Student: I have two sequences here. The target is a T9SS type A sorting domain-containing protein from Bacteria: MTYQFVPYACDSTWMITSTREIDKEKVKIYPNPTNEMVHIDGINTDVEYQLYSLSSQIIKQGTTTNKAIDLENAGFFILKVKVDGKWIIKSVVKIE
Student: The binder we start from, a nanobody, is this: QVQLQESGGGLVQPGGSLRLSCAASGRISSNNPMSWFRQAPGKEREFVAVADSRYGILFYADSVQGRFTVSRDDAKNTVYLQMNSLKPEDTAVYYCAIVDFESEEDFNHYWGQGTQVTVSS

The two are predicted to dock like this:
């Protein structure tokens, strides 16, 4: 039973799962909910974004400033950010 | 490709309760926000509540906060709206909606046909 002592044998499934999902999970939106701005962690530079209402109406778009976005009004929004040529979709909430 | 079926509407007295259900068919994940909107005669459709299981977020319009509760059963792809302390102002057609993330790079909206809620004074 000593062969179960290989370095990764304790959690080979964990290693596979971690590899597959790391890029998506690296980009995080904080705080959520927020009472002011949302900040994007896991990016090196400012990125393009599009902010939508739940009714698919575009609210705001542009490039982040200091890796942050001012949501302006309270609400539930859908945020698209472009990281490494791909859009990533996140739900964000601003409270009063 | 996503179909939404609302149920549970009806006639109720002020102060009463109703529970709406909305079952989604098709390929839906817990990452897809499910929401309720309503439209009263002569008014614009307005947001009521949303449930987003990915972040554990429940969010409500101010007019229903504390009276309505949204919940989800992700195994059944179903969202619920528990409506308590109903008022005549809550009279409307209630619509279920879902945001479908097709490719994680874009999204679409799907709407149900609506269910009538009438609160008689």
């Amino acid at each position: 039973m000593t062969y179960q002592f290989v370095p990764y044998a304790c959690d080979s499934t964990w290693m596979i799962t971690s590899t597959r999902e790391i890029d998506k999970e690296k980009v995080k939106i904080y705080p959520n909910p927020t009472n002011e701005m949302v900040h994007i962690d896991g990016i090196n530079t400012d990125v393009e974004y599009q902010l939508y209402s739940l009714s698919s109406q575009i609210i705001k778009q542009g490039t982040t400033t200091n890796k942050a976005i001012d949501l302006e009004n309270a609400g539930f929004f859908i945020l698209k950010v472009k990281v490494d040529g791909k859009w990533i979709i996140k739900s964000v909430v601003k409270i009063e | 490709q996503v179909q939404l079926q609302e149920s549970g509407g009806g006639l109720v007295q002020p102060g009463g309760s109703l529970r709406l259900s909305c079952a989604a068919s098709g390929r839906i994940s817990s990452n897809n926000p499910m929401s309720w909107f309503r439209q009263a005669p002569g008014k614009e459709r307005e947001f009521v509540a949303v449930a987003d299981s990915r972040y554990g977020i429940l969010f409500y319009a101010d007019s229903v906060q504390g009276r309505f509760t949204v919940s989800r059963d992700d195994a059944k792809n179903t969202v619920y709206l528990q409506m308590n302390s109903l008022k005549p102002e809550d009279t409307a057609v209630y619509y279920c909606a879902i945001v479908d993330f097709e490719s994680e790079e874009d999204f679409n909206h799907y709407w149900g046909q609506g269910t009538q809620v009438t609160v008689s004074s």
Student: Where do they meet?

Tutor: Mostly along the target's strands. There is an oily patch made of Leu54, Phe76, Ile78, Ile89 and Val93, with Tyr52 beside it. Around it lie polar Ser55, Ser56 and Ser91, and the positively charged Lys24, Lys80 and Lys86. The binder covers this with its three CDR loops and two framework residues, Phe37 and Phe47. Numbers simply run along each chain. Both the structures and the outcomes we discuss are computed from models of the complex; nothing here is measured.

Student: Round 1 is P33L, in the binder's CDR1. Which direction does the affinity for the target move?

Tutor: Upward, by the prediction, and plainly so; P33L joins the parent sequence. Pro33 packs on the target's Phe76, while Leu33 reaches both Phe76 and Ile78. The binder's Phe101 also gains Ile78, though Asp52 loses its contacts with Phe76 and Ser91, and Ile57 loses Val93. A likely reason is that leucine offers more oily surface to an oily patch.

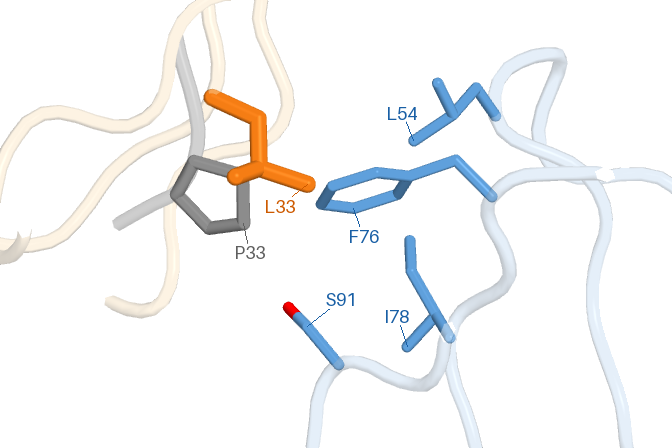
Close-up of P33L, with the old side chain gray, the new one orange and target residues Leu54, Phe76, Ile78 and Ser91 blue. Only one of the repeated predictions is pictured each time, with dashes for its possible hydrogen bonds; the description keeps to bonds found in a majority of the models.

Student: Round 2 is D106V, in CDR3. Could it weaken the interaction with the target?

Tutor: Yes, it is predicted to weaken it, so Asp106 stays. Asp106 forms a salt bridge with the target's Lys80; Val106 only grazes Ile89. The modelled pose shifts, and the binder's Glu104 loses its salt bridge with Lys24, while Ile57 gains Phe76. Valine probably suits this spot poorly because it has neither charge nor polarity to offer a lysine.

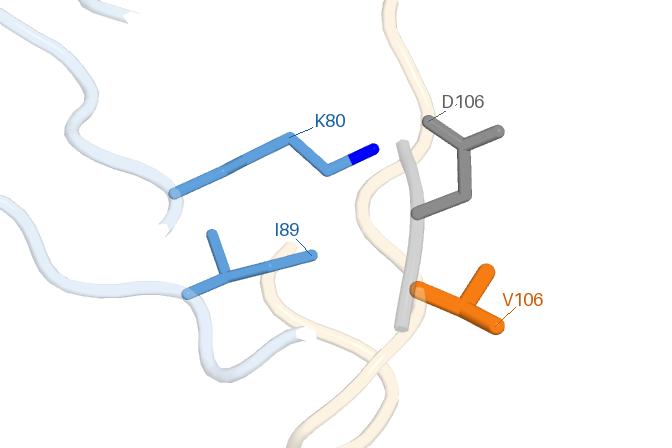
Close-up of D106V beside target residues Lys80 and Ile89.

Student: Round 3 is F107L, also in CDR3. Relative to the running best, is this variant a tighter or a looser binder?

Tutor: Looser, and by a large margin in the prediction; the mutation is dropped. Leu107 still packs on the target's Tyr52 and Ile78, as Phe107 does, and even adds Ser56. Nearby, the binder's Phe37 lets go of Ser55, and Glu105 loses Lys86 and Trp87. Leucine lacks an aromatic ring, which may matter here, but the contacts only partly explain so large a drop.

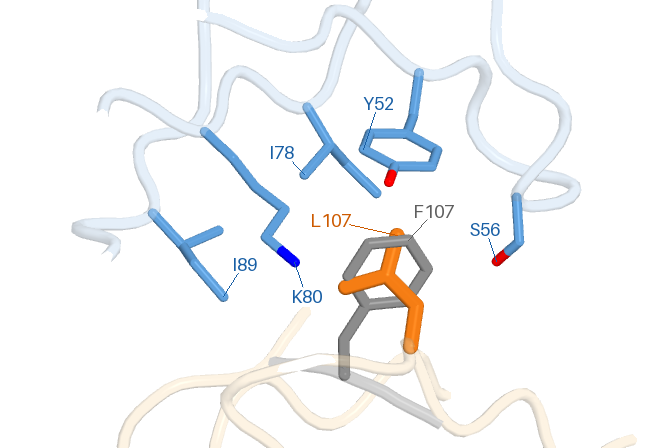
Close-up of F107L with target residues Tyr52, Ser56, Ile78, Lys80 and Ile89.

Student: Round 4 pairs F59Y, in CDR2, with F107N. Which direction does the affinity move?

Tutor: Sharply downward, as predicted, and the parent sequence stands. Phe59 packs on the target's Gly75, Phe76 and Val93, and Phe107 on Tyr52 and Ile78. For the double mutant the model settles on no reliable pose, so its new contacts can't be read. Polar asparagine is a doubtful replacement for a phenylalanine on oily neighbours, but the pair can't tell us which mutation does the harm.

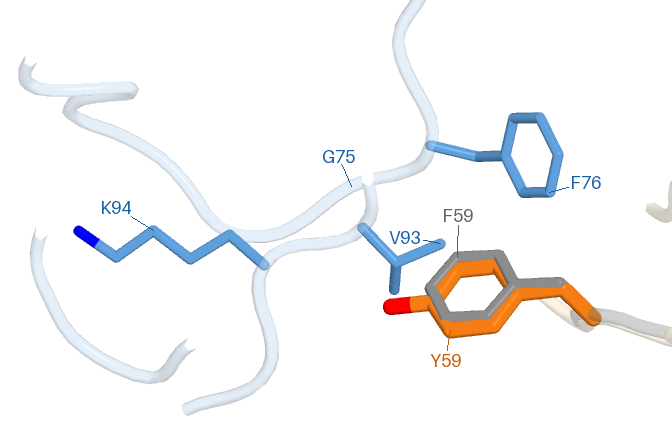
Close-up of F59Y, laid onto the earlier design's pose, with target residues Gly75, Phe76, Val93 and Lys94.

Student: Round 5 pairs D106T with F107H. Could these weaken the interaction?

Tutor: Unlikely; the predicted affinity stays about the same, and the parent sequence is kept. Thr106 loses the salt bridge with Lys80 and just brushes Ile89. His107 gives up Tyr52 and Ile78 and packs on Ile89 instead. The pose shifts: Leu33 and Phe101 both lose Ile78, and Glu104 loses Lys24, but Asp52 gains Phe76, Ile57 gains the target's own Pro33, and Phe101 gains Ser91. Perhaps these gains offset the losses. Histidine is at least still aromatic.

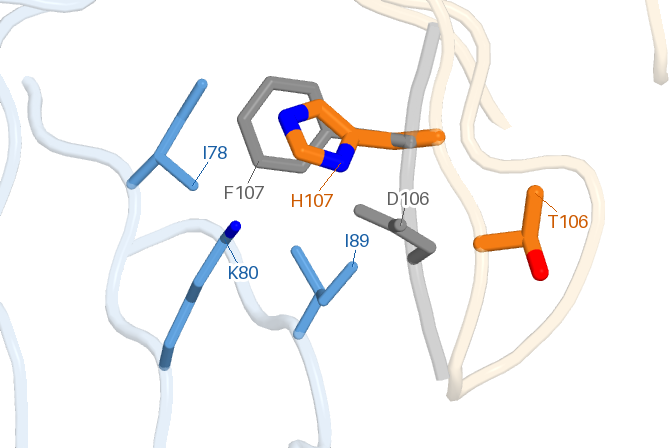
Close-up of F107H and D106T, with the old binder laid onto the new pose and target residues Ile78, Lys80 and Ile89.

Student: Round 6 pairs F101K with D106I, both in CDR3. Tighter or looser than the running best?

Tutor: Looser, the prediction says, so neither is carried forward. Phe101 packs on the target's Ile78 and Ile89; Lys101 keeps only Ile89 and adds a hydrogen bond to Ser91. Ile106 packs on Lys80 but has no salt bridge. The pose shifts, Asp52 gains a hydrogen bond to Ser91, Glu104 loses Lys24, and Glu105 loses Lys86 and Trp87. Together the mutations add a positive charge and remove a negative one near a lysine-rich surface, a plausible cost, though their shares can't be separated.

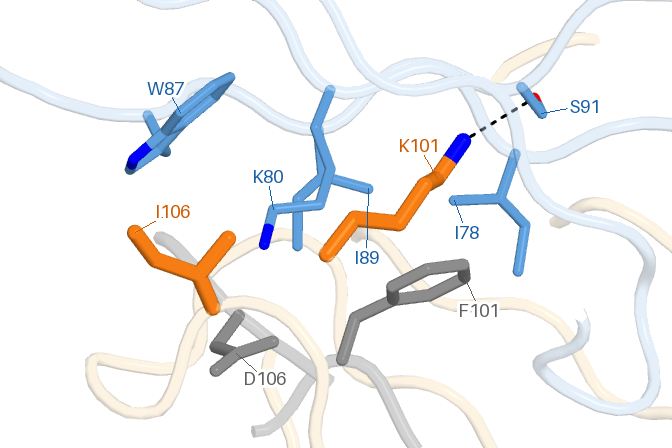
Close-up of F101K and D106I with target residues Ile78, Lys80, Trp87, Ile89 and Ser91.

Student: Round 7 is H109Y, near the end of CDR3. Which direction does the affinity move?

Tutor: Downward, by the prediction, and His109 stays. The side chain of His109 hydrogen-bonds to the backbone of the target's Leu54 and packs on Ser55 and Ser56. Tyr109 keeps the packing but makes no hydrogen bond, which probably accounts for the loss.

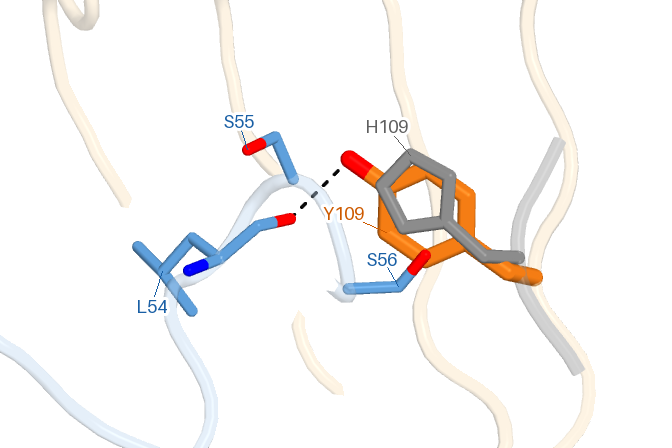
Close-up of H109Y with target residues Leu54, Ser55 and Ser56.

Student: Round 8 pairs L33V with H109T. Could they weaken the interaction?

Tutor: Unlikely; it is predicted to remain similar, so the parent sequence doesn't change. Val33 keeps Phe76 but loses Ile78. Thr109 gives up the backbone of Leu54, yet hydrogen-bonds to Ser56. Elsewhere, Asp52 and Ile57 gain Phe76, and Phe107 gains Lys80. One reading is that a small polar side chain at 109 still satisfies this polar edge, but the pairing leaves that open.

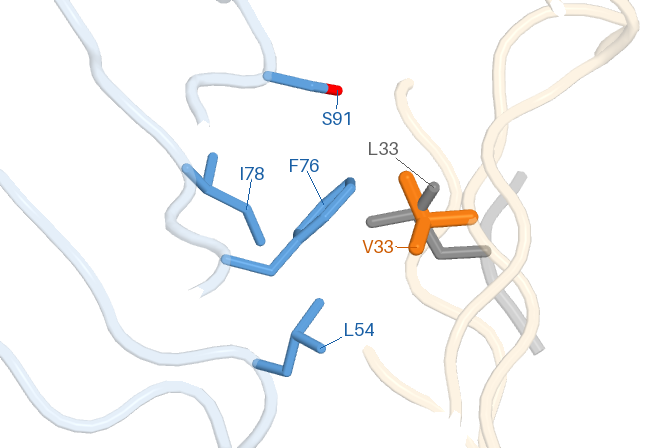
Close-up of L33V with target residues Leu54, Phe76, Ile78 and Ser91.

Student: Round 9 pairs D106Y with F107I. Tighter or looser?

Tutor: Much looser, as modelled, and both are dropped. Tyr106 loses the salt bridge with Lys80 and only skims Ile89. Ile107 packs on Ile78 and Ile89 but no longer on Tyr52. Glu104 also loses Lys24, and Glu105 loses Trp87. The double mutant gives up both a charge and an aromatic ring at 107; either could contribute.

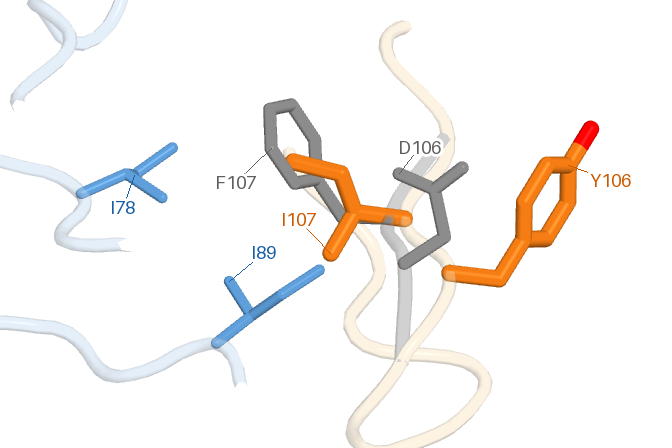
Close-up of F107I and D106Y, with the old binder laid onto the new pose and target residues Ile78 and Ile89.

Student: Round 10 is F59L, in CDR2. Which direction does the affinity move?

Tutor: Downward in the prediction, so Phe59 remains. Leu59 holds on to the target's Gly75 and Phe76 but loses Val93, probably because it is smaller than phenylalanine. Around it, Leu33 loses Ile78, Glu104 trades its salt bridge with Lys24 for a backbone-to-backbone hydrogen bond with Ile89, Glu105 loses Lys86, and Ile57 gains Phe76.

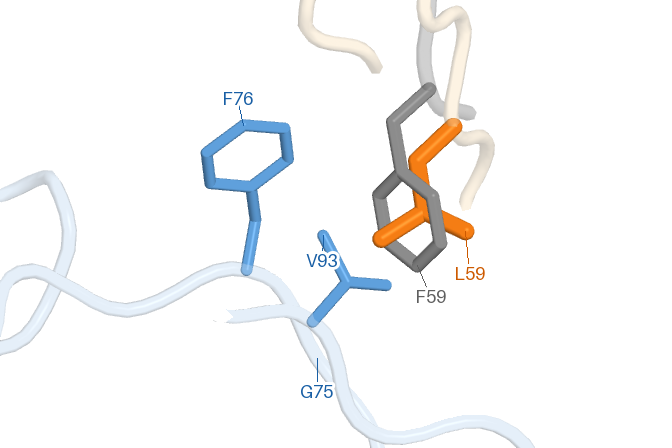
Close-up of F59L with target residues Gly75, Phe76 and Val93.

Student: Round 11 pairs I57R, in CDR2, with H109Q. Could they weaken the interaction?

Tutor: Unlikely; they are predicted to strengthen it, and both enter the parent sequence. Ile57 merely grazes Phe76, whereas Arg57 packs on it and hydrogen-bonds to the target's Asn32 and Ser91. Gln109 keeps the hydrogen bond to the backbone of Leu54 and the packing on Ser55, and adds a hydrogen bond to Ser56. Asp52 gains Phe76 and Glu104 gains a backbone hydrogen bond with Ile89, while the contacts of Leu33 with Ile78, Glu104 with Lys24 and Glu105 with Lys86 disappear. The extra polar contacts likely help, but the credit can't be divided.

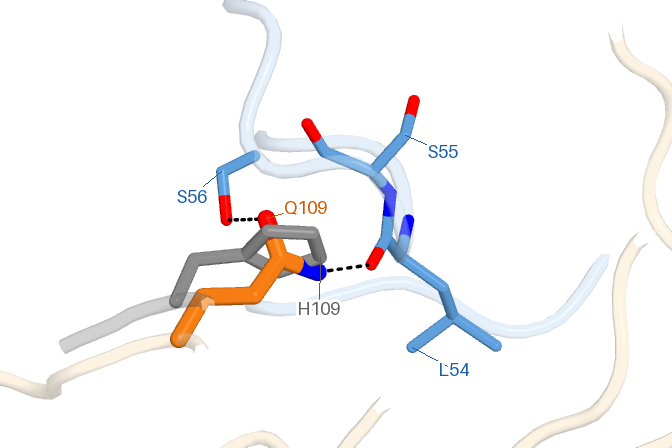
Close-up of H109Q with target residues Leu54, Ser55 and Ser56.

Student: Round 12 pairs D52E, in CDR2, with V99I, in CDR3. Tighter or looser than the new parent?

Tutor: Tighter, according to the prediction, and both are carried forward. Glu52 packs on Phe76 just as Asp52 does. Ile99 keeps Ile78 and adds Leu54, and Leu33 regains Ile78. The larger oily side chain at 99 fits the gain, though the pair doesn't prove it is the source.

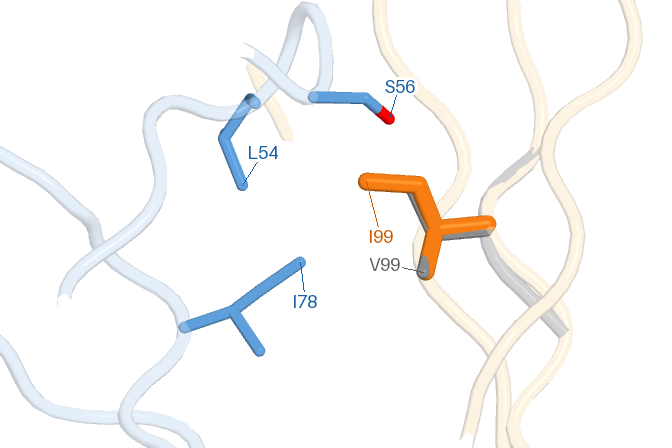
Close-up of V99I with target residues Leu54, Ser56 and Ile78.

Student: Round 13 is R57W. Which direction does the affinity move?

Tutor: Downward, as predicted, so Arg57 stays. In the current parent, Arg57 hydrogen-bonds to Asn32 and to the backbone of Ser91, and packs on Val93. Trp57 packs more widely, on the target's Phe5, Asn32, Phe76, Ser91 and Val93, but makes neither hydrogen bond. Losing them seems to outweigh the added packing.

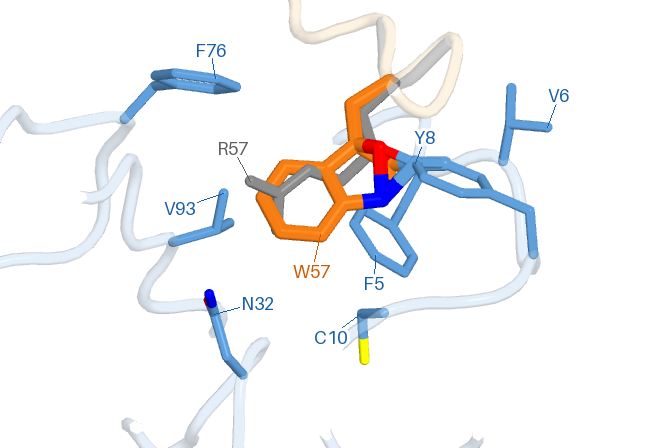
Close-up of R57W, with the old binder laid onto the new pose and target residues Phe5, Val6, Tyr8, Cys10, Asn32, Phe76 and Val93.

Student: Round 14 is S35G, in CDR1. Could it weaken the interaction?

Tutor: Yes, and the predicted loss is large; Ser35 is kept. Ser35 hardly meets the target, only skirting Leu54, and Gly35 has no lasting contact. Yet the pose shifts: Phe37 swaps Ser55 for Phe76, Phe47 swaps Leu54 for Phe76 and Val93, and Leu33 loses Ile78. Glycine's extra flexibility may disturb the loop, but the contacts don't settle the cause.

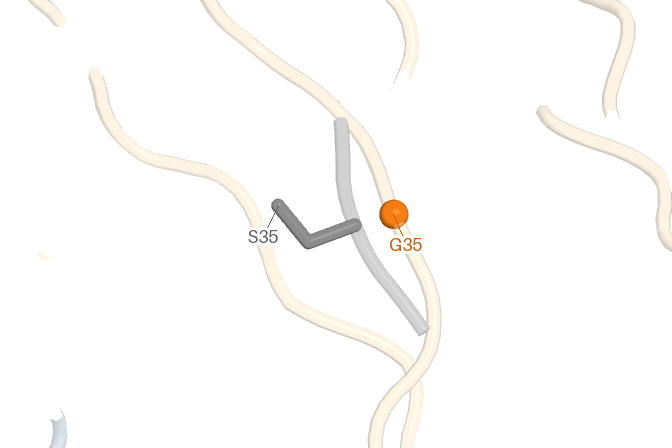
Close-up of S35G, with the old binder laid onto the new pose and no target residue near enough to be drawn.

Student: Round 15 pairs E104D with D106E. Tighter or looser?

Tutor: Neither; the predicted affinity matches the parent's, which is retained. Asp104 keeps the salt bridge with Lys24 and the backbone hydrogen bond with Ile89, but no longer packs on Lys24. Glu106 loses the salt bridge with Lys80 and barely reaches Ile89. Both positions keep their negative charge, which may be why little changes.

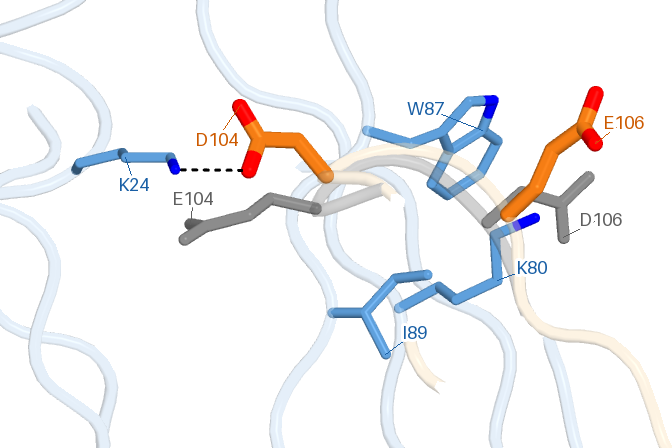
Close-up of E104D and D106E with target residues Lys24, Lys80, Trp87 and Ile89.

Student: Round 16 is D106E alone. Which direction does the affinity move?

Tutor: Nowhere, by the prediction; it stays about level, and Asp106 remains. Glu106 keeps the salt bridge with Lys80, while Phe107 loses Ser56. The same charge meeting the same lysine is a sensible explanation.

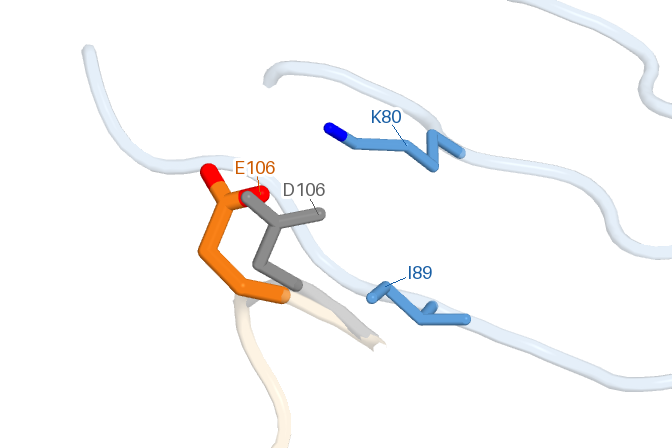
Close-up of D106E with target residues Lys80 and Ile89.

Student: So which design comes out best?

Tutor: The parent sequence after round 12, with P33L, D52E, I57R, V99I and H109Q. It is predicted to bind far better than the starting design: QVQLQESGGGLVQPGGSLRLSCAASGRISSNNLMSWFRQAPGKEREFVAVAESRYGRLFYADSVQGRFTVSRDDAKNTVYLQMNSLKPEDTAVYYCAIIDFESEEDFNQYWGQGTQVTVSS

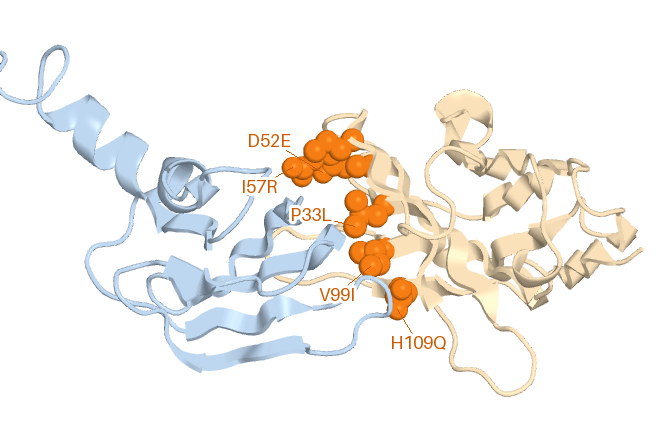
The whole final complex, target pale blue and binder pale orange, with the side chains that differ from the start as orange spheres.

Student: What does this target want from a binder, then?

Tutor: The predictions favor oily side chains over its oily patch: leucine at 33, phenylalanine at 59 and, less certainly, isoleucine at 99 and phenylalanine at 101. Position 107 favors an aromatic: leucine alone costs a lot, the pairs with asparagine or isoleucine do badly, and histidine holds level only alongside D106T. Position 106 faces Lys80 and favors a negative charge, though the salt bridge isn't indispensable; the variants with valine, isoleucine or tyrosine there all fare worse, the last two in pairs. At 104, a negative charge can meet Lys24. Position 109 wants a polar side chain that hydrogen-bonds around Leu54 and Ser56, such as glutamine, and not tyrosine. At 57, arginine's hydrogen bonds to Asn32 and Ser91 are favored over tryptophan's broad packing. Finally, avoid glycine at 35: a residue that hardly touches the target can still matter to the predicted fit.